The surface this antibody covers on PrtN, the pyocin activator protein from Snodgrassella alvi, is mostly helix. Aromatic and aliphatic side chains form a hydrophobic patch, bordered by a short loop carrying a proline and an aspartate, and by the lysine-bearing N-terminus.

The target sequence is: MKKYDYKPAIPLNVVIEDWFPDLTFATAKKKAAKQQLPFPVFKIRPSNKAPYMVRILDLANTLKRTSDVAVEDWTSMHI

The binder is an antibody Fv that starts as: VH: EVQLVQSGAEVKKPGESLKISCKGSGRTSIFDGIGWVRQMPGKGLEWMGIISPGSSKTRYSPSFQGQVTISADKSITTAYLQWSSLKASDTAMYYCARLGFVKILDYWGQGTLVTVSS VL: DIVMTQTPLSSPVTLGQPASISCRSSQSLEMVPGFDLLSWLQQRPGQPPRLLIYDVSNRFSGVPDRFSGSGAGTDFTLKISRVEAEDVGVYYCMQNLRLPLTFGGGTKVEIK

The two are predicted to dock like this:
Amino acid sequence: MKKYDYKPAIPLNVVIEDWFPDLTFATAKKKAAKQQLPFPVFKIRPSNKAPYMVRILDLANTLKRTSDVAVEDWTSMHI
Amino acid sequence: EVQLVQSGAEVKKPGESLKISCKGSGRTSIFDGIGWVRQMPGKGLEWMGIISPGSSKTRYSPSFQGQVTISADKSITTAYLQWSSLKASDTAMYYCARLGFVKILDYWGQGTLVTVSS
Amino acid sequence: DIVMTQTPLSSPVTLGQPASISCRSSQSLEMVPGFDLLSWLQQRPGQPPRLLIYDVSNRFSGVPDRFSGSGAGTDFTLKISRVEAEDVGVYYCMQNLRLPLTFGGGTKVEIK
Repeated sequence: MKKYDYKPAIPLNVVIEDWFPDLTFATAKKKAAKQQLPFPVFKIRPSNKAPYMVRILDLANTLKRTSDVAVEDWTSMHI
Repeated sequence: EVQLVQSGAEVKKPGESLKISCKGSGRTSIFDGIGWVRQMPGKGLEWMGIISPGSSKTRYSPSFQGQVTISADKSITTAYLQWSSLKASDTAMYYCARLGFVKILDYWGQGTLVTVSS
Repeated sequence: DIVMTQTPLSSPVTLGQPASISCRSSQSLEMVPGFDLLSWLQQRPGQPPRLLIYDVSNRFSGVPDRFSGSGAGTDFTLKISRVEAEDVGVYYCMQNLRLPLTFGGGTKVEIK
């Protein structure tokens, strides 16, 4: 949490920049709209223009699971 | 299996240009990013920067910003490290490594020895 | 930048005896409680580095269970329970919380 100034949630673009460098933000937004990202997203208000947000604890849980899968079952993730 | 194969050793003179390569093979291994690491003779490891081929973004260590150029050609799964004008102090082993999820350097190339001397 | 400091610089050990390597970071490597972003690399003589341990304590594929990692926050330890001849080399810690990625100065493990 200190990495993000103790904020409980951060914008999707910061998440992609920090942790998913191979996705463009445009692609990430499309996946978010279709619920196809490996972590939950939400909007702070009910608006098509509102940015997608990610809870820090949800991000950390995803990164832990992804780290374990990438190390233990690497070959199956790339097909 | 993931393999990173680097171009061969180089012997150069100060002022010459150089471009070395890192080719990924096996599964589509370069999508997560390729980082470059310098190891000066008898010294430790220094992260130089990364390129993320899917997004075409580069990030440099402050120590190497403006000193080298990192690039990639995703059509042939190859990343590059290049100097416009080599210095003797660029003599080192250069490794490429895959930047997996969570910025872990999990698979490493064999290294490219660059020697710059008069 | 997060500065990583390793001790000792050199660790001569008798075959079959344990070795312990310390790594300290200038900033906490904790993302959330229980999730610290610290890795250990091994570089055997004449070889590229290879990943041993990620996320403090998780062994990478093919790493023997005599290697273990522990720690949290700013203080981390790599242990080799029984050193074998193939364990000779230089060990580096690395933080992967923030860019730039930064490495410890290395610890040379050698057989005495």

Every structure and effect here is computed, with outcomes reflecting how a prediction model rates the interface rather than any measurement. H: and L: mark the binder's heavy and light chains, target residues have no prefix, and numbering runs sequentially along each chain.

At the start, CDR-H2 holds the loop at P21 and D22, while CDR-H3 and CDR-L1 share the patch around W19 and L63. Each mutant is built on the incumbent, the best design so far, and compared with it.

What happens with H:F31Y in CDR-H1 and H:F101L in CDR-H3? The mutant scores about level and is set aside. H:F31 only grazed D22, whereas the tyrosine rests against F20. Meanwhile, the leucine gives up packing against F20 and keeps just a faint touch on T66. A gain and a loss may be cancelling.

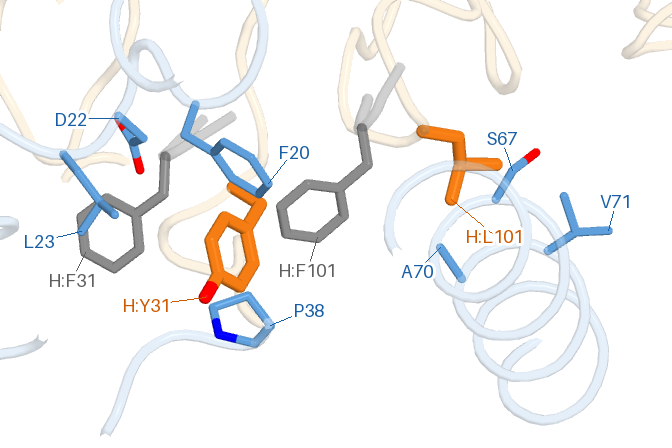
H:F31Y and H:F101L near F20, D22 and S67, with old side chains gray, new ones orange and target residues blue. Only one of the repeated predictions is pictured each time, with dashes for its possible hydrogen bonds; the description keeps to bonds found in a majority of the models.

Does H:K57R in CDR-H2 make a difference? Computed binding hardly moves, so the incumbent stays. The lysine's salt bridge with E17 gives way to a hydrogen bond from arginine to the P21 backbone, apparently an even trade.

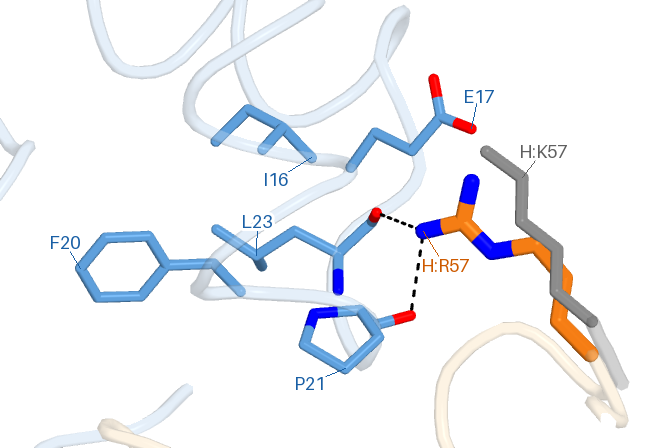
H:K57R beside E17, P21 and L23.

What if H:K57R comes with L:D55K in CDR-L2? Computed binding goes up, and both replacements carry forward. The arginine bonds to the backbones of P21 and L23 and lies against P21 and F25. Where L:D55 merely brushed S67, lysine hydrogen-bonds to S67 and the K64 backbone and forms a salt bridge with D68. Since H:K57R alone was neutral, the charge reversal probably drives the gain, perhaps with the arginine's help.

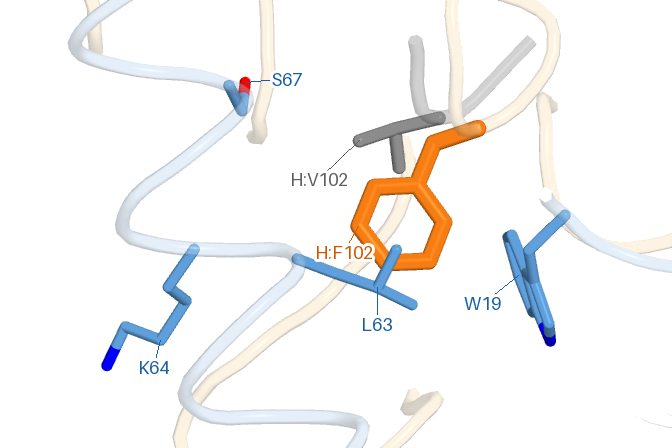
H:V102F laid onto the earlier pose, near W19, L63 and S67.

That pair is measured against the same incumbent as another mutant: how do H:R27Y in CDR-H1 and H:V102F in CDR-H3 fare? They score far below the starting design and are dropped. H:R27 had no steady contact, while H:V102 sat against W19 and L63. A phenyl ring may be too bulky there, but the mutant cannot be placed reliably and neither replacement is isolated.

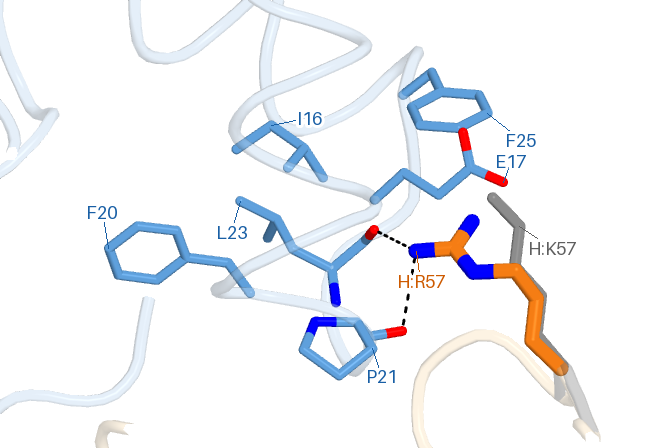
H:K57R, from the mutant that also carries L:D55K, beside P21, L23 and F25.

How does H:F101L do alone, on the incumbent carrying H:K57R and L:D55K? It scores above that design and replaces it. Phenylalanine touched F20, L63, T66, S67 and W74; leucine keeps T66 and S67, and H:S52 picks up D22. The contacts do not readily explain the gain. The earlier tie involved both H:F31Y and a different background.

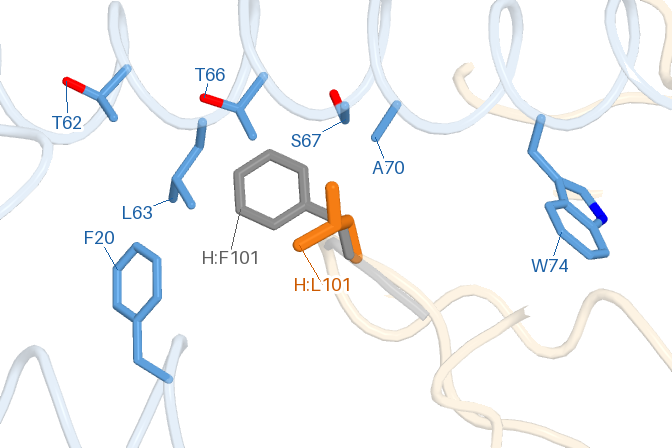
H:F101L among F20, T66, S67 and W74.

What does H:K103F do in CDR-H3? Computed binding goes down, and lysine stays. The lysine leaned on W19 and donated a hydrogen bond to the D18 backbone. Phenylalanine lies against D18 and P21, but its ring cannot supply that bond, a likely reason for the loss.

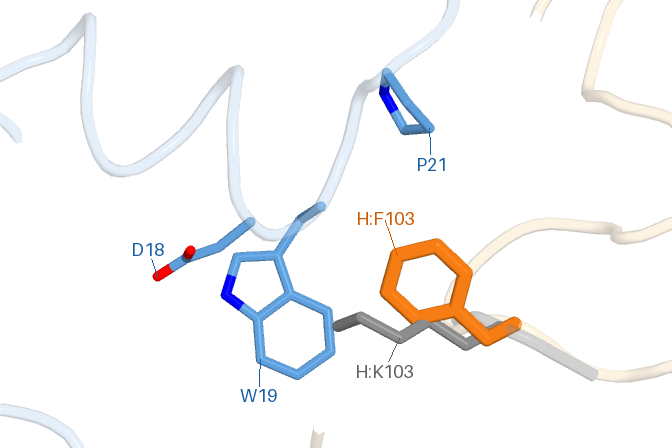
H:K103F next to D18, W19 and P21.

How about H:S52F in CDR-H2 with L:V32N in CDR-L1? This mutant scores far below the incumbent and is discarded. The serine sat against P21 and D22, and the valine against M1, L57 and A60. With no dependable pose for the mutant, crowding at the loop and a polar amide on the hydrophobic patch are only possible explanations.

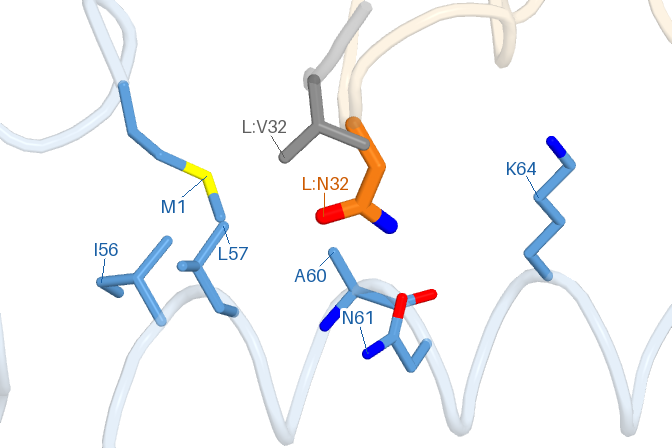
L:V32N overlaid on the earlier pose, near M1, L57 and A60.

What follows from H:S55G in CDR-H2 and the framework replacement L:Y54F? Computed binding drops sharply, and neither is kept. The serine hydrogen-bonded to the backbones of P21 and D22, whereas glycine makes no steady contact. L:Y54 touched V71, but phenylalanine only skims S67. The binder shifts and H:G54 loses its bond to D22, suggesting a loosened grip on the loop, though either replacement could contribute.

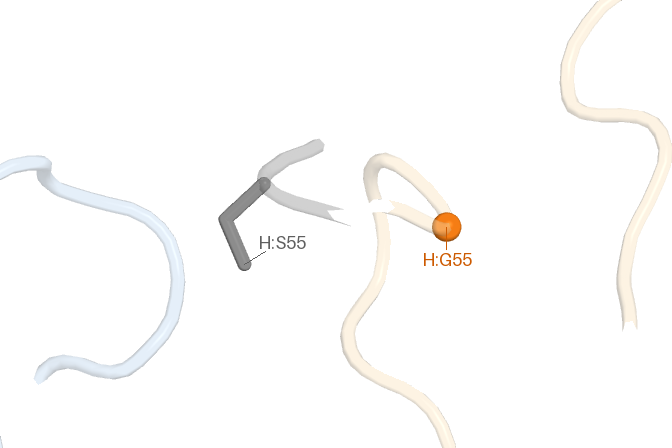
H:S55G, with the old binder laid onto the new pose.

Does H:K103R change the picture? It scores about the same, leaving the incumbent in place. Arginine preserves the D18 backbone bond and the W19 contact. It adds a salt bridge with D18 but also brings positive charge near K3, which may offset the benefit.

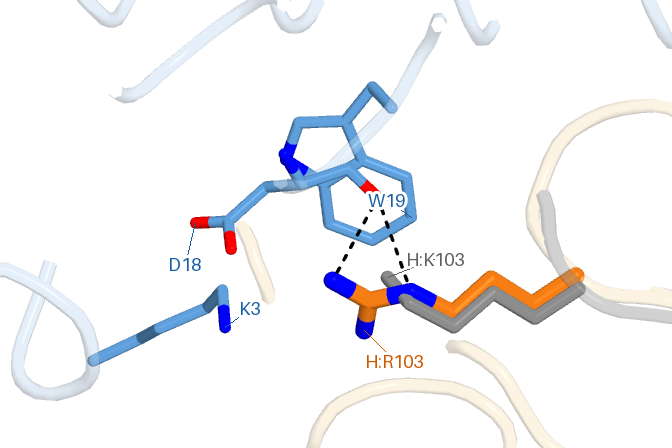
H:K103R with K3, D18 and W19.

Where do L:V32S and L:K55D land together? They score far below the incumbent, which stands. The replacements remove a valine from the hydrophobic patch and the lysine that paired with D68. Both losses could matter, but the predicted pose is too uncertain to show new contacts.

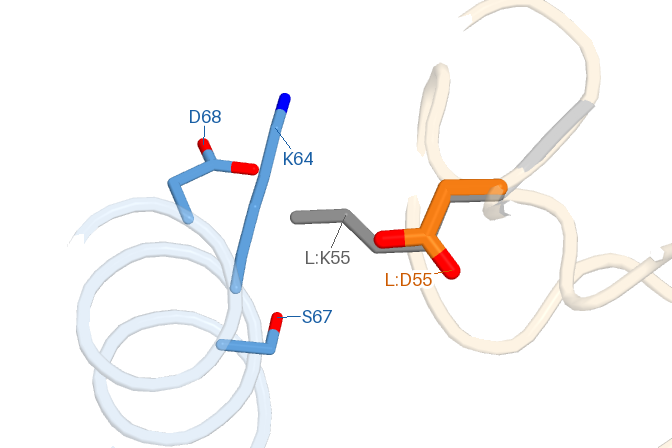
L:K55D placed on the earlier pose, beside K64, S67 and D68.

What about L:M31L in CDR-L1 with L:N96V in CDR-L3? Computed binding falls steeply, so the pair is dropped. The methionine reached M1, W19, L59, A60 and L63, while the asparagine scarcely met W19. Branched leucine may fit less well than flexible methionine, although there is no trustworthy pose and the valine could also be responsible.

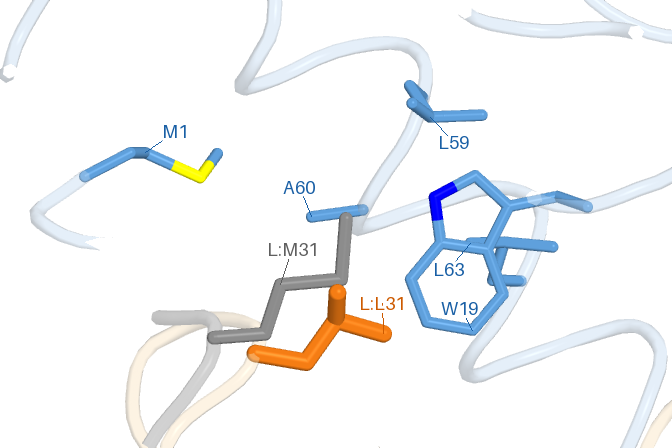
L:M31L laid onto the earlier pose, among W19, L59, A60 and L63.

How does H:D32M in CDR-H1 compare? It scores above the incumbent and takes over. The aspartate sat near another negative charge, D22, whereas methionine settles against W19 and P21. Relieved repulsion and added nonpolar contact plausibly both help, even though H:V102 loses touch with W19.

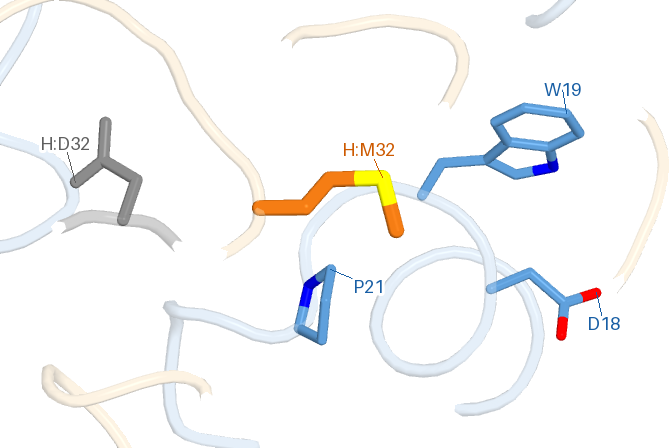
H:D32M near D18, W19 and P21, with the old binder laid onto the new pose.

Does the nearby H:I30K matter? Computed binding is essentially unchanged, and the replacement is not kept. Isoleucine had no consistent contact, while lysine reaches T75. That contact and some rearrangement elsewhere bring no clear net benefit.

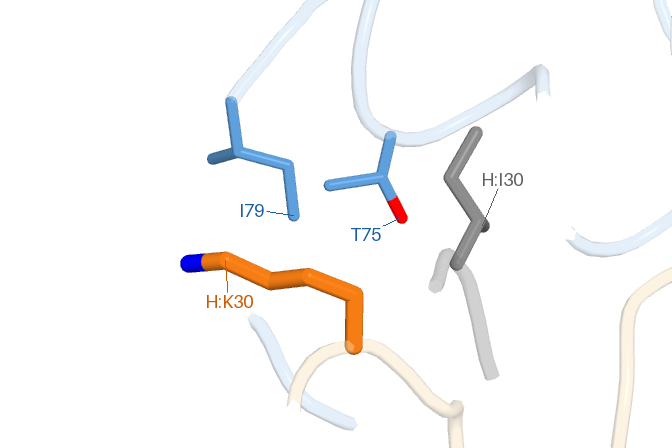
H:I30K near T75 and I79, with the old binder overlaid on the new pose.

And H:I30K together with L:R98Q in CDR-L3? Computed binding goes up, making this the incumbent. The lysine again meets T75. Glutamine keeps the arginine's contact with K3 without its positive charge. Because H:I30K alone made little difference, removing that repulsion is the likelier cause, although H:R59 now comes near K3.

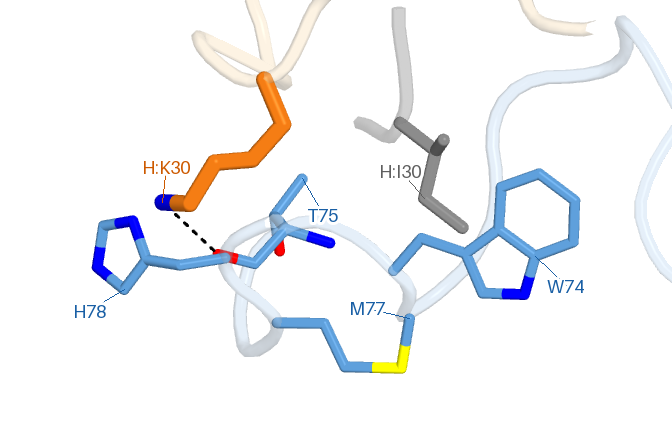
H:I30K near W74, T75 and H78, with the old binder laid onto the new pose.

What does the framework replacement L:Y54L do? The mutant scores roughly level, and the incumbent remains. In this background tyrosine only grazes S67, and leucine has no lasting contact, so there seems little to lose.

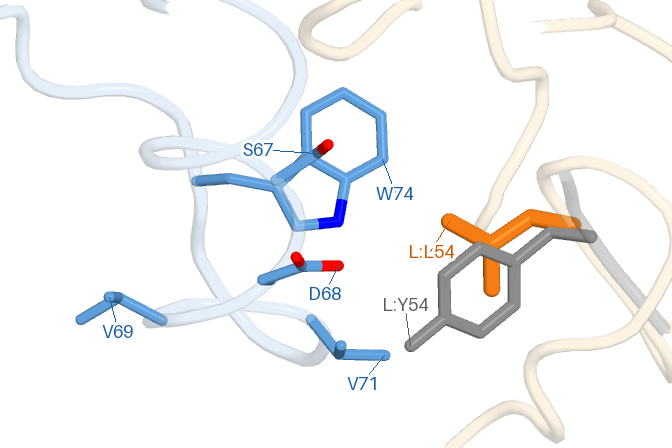
L:Y54L near S67, D68 and V71.

How does L:F35Y in CDR-L1 fare? It scores below the incumbent and is set aside. Tyrosine retains the phenylalanine's contacts with L63 and K64 but loses A60. The added hydroxyl may suit this largely nonpolar spot poorly.

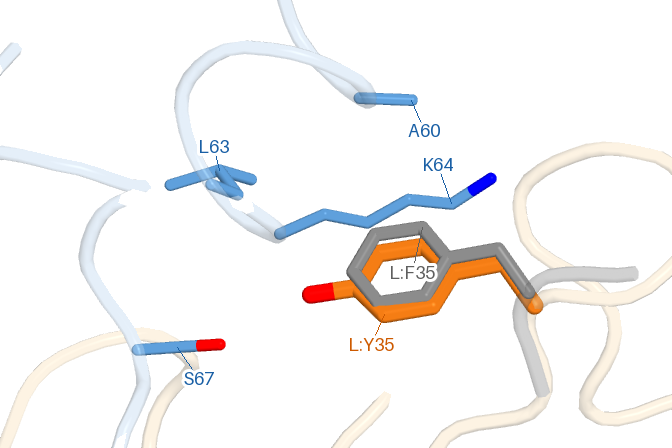
L:F35Y beside A60, L63 and K64.

What comes of H:R57W with L:K55H? Computed binding goes down a long way, and both are rejected. Tryptophan still touches P21 but loses F25 and the arginine's bonds to the P21 and L23 backbones. Histidine gives up the S67 hydrogen bond and just brushes L63. Lost hydrogen bonding at either site could explain the fall.

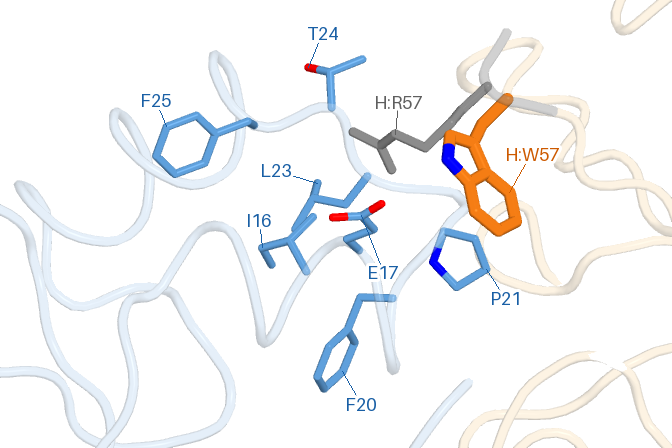
H:R57W beside P21, L23 and F25.

What is the effect of L:M31Y with L:K55D? The mutant scores far below the incumbent and is not kept. Tyrosine stays on W19, A60 and L63, gaining Y4 and a backbone bond with M1 but losing L59. Aspartate still bonds to S67, yet puts negative charge near D68. That repulsion fits the earlier results at this position, though the tyrosine's share is unknown.

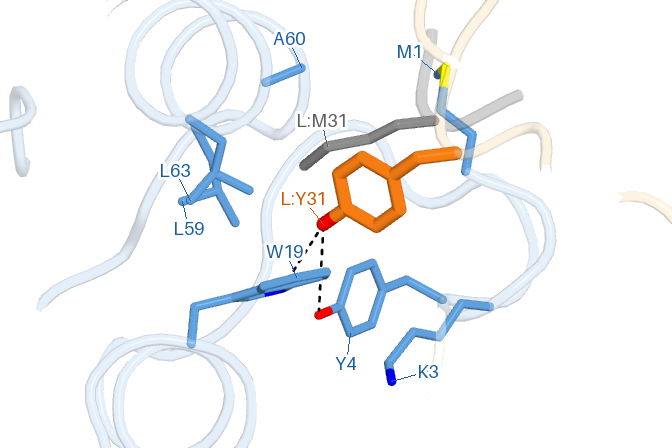
L:M31Y among M1, Y4, W19, L59 and L63.

The best design overall carries H:I30K, H:D32M, H:K57R, H:F101L, L:D55K and L:R98Q. It scores far above the start, and its interface is predicted with confidence.

Its sequence is: VH: EVQLVQSGAEVKKPGESLKISCKGSGRTSKFMGIGWVRQMPGKGLEWMGIISPGSSRTRYSPSFQGQVTISADKSITTAYLQWSSLKASDTAMYYCARLGLVKILDYWGQGTLVTVSS VL: DIVMTQTPLSSPVTLGQPASISCRSSQSLEMVPGFDLLSWLQQRPGQPPRLLIYKVSNRFSGVPDRFSGSGAGTDFTLKISRVEAEDVGVYYCMQNLQLPLTFGGGTKVEIK

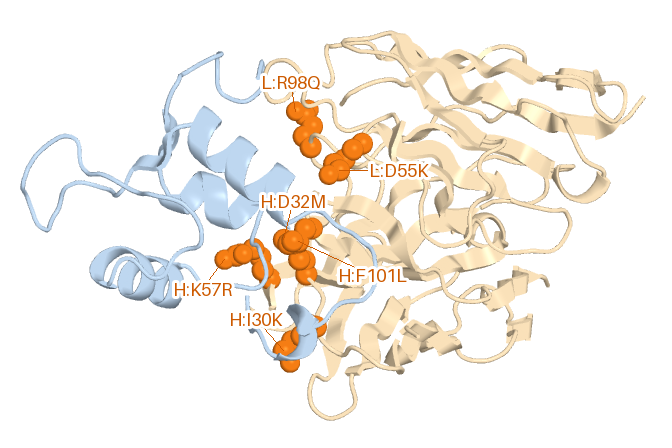
The final complex, with the target pale blue, the binder pale orange and side chains that differ from the start as orange spheres.

The predictions favor a binder that covers the patch around W19, A60 and L63 with nonpolar side chains, here L:M31, L:V32, L:F35 and H:V102, with leucine at H:101 beside T66. At the P21 loop, they favor methionine at H:32, the small H:S52, and backbone hydrogen bonds from H:S55 and H:R57. H:103 does best with a side chain that can bond to the D18 backbone, either lysine or arginine. Around the edge, the preferred choices are lysine at L:55, near S67 and D68, and neutral glutamine at L:98, near K3.

The things to avoid are acidic side chains facing D22 or D68, phenylalanine at H:103 and tyrosine at L:35. Changing the size or polarity of L:M31, L:V32, H:V102, H:S52 or H:S55 also looks risky for predicted binding, though that evidence comes only from paired replacements.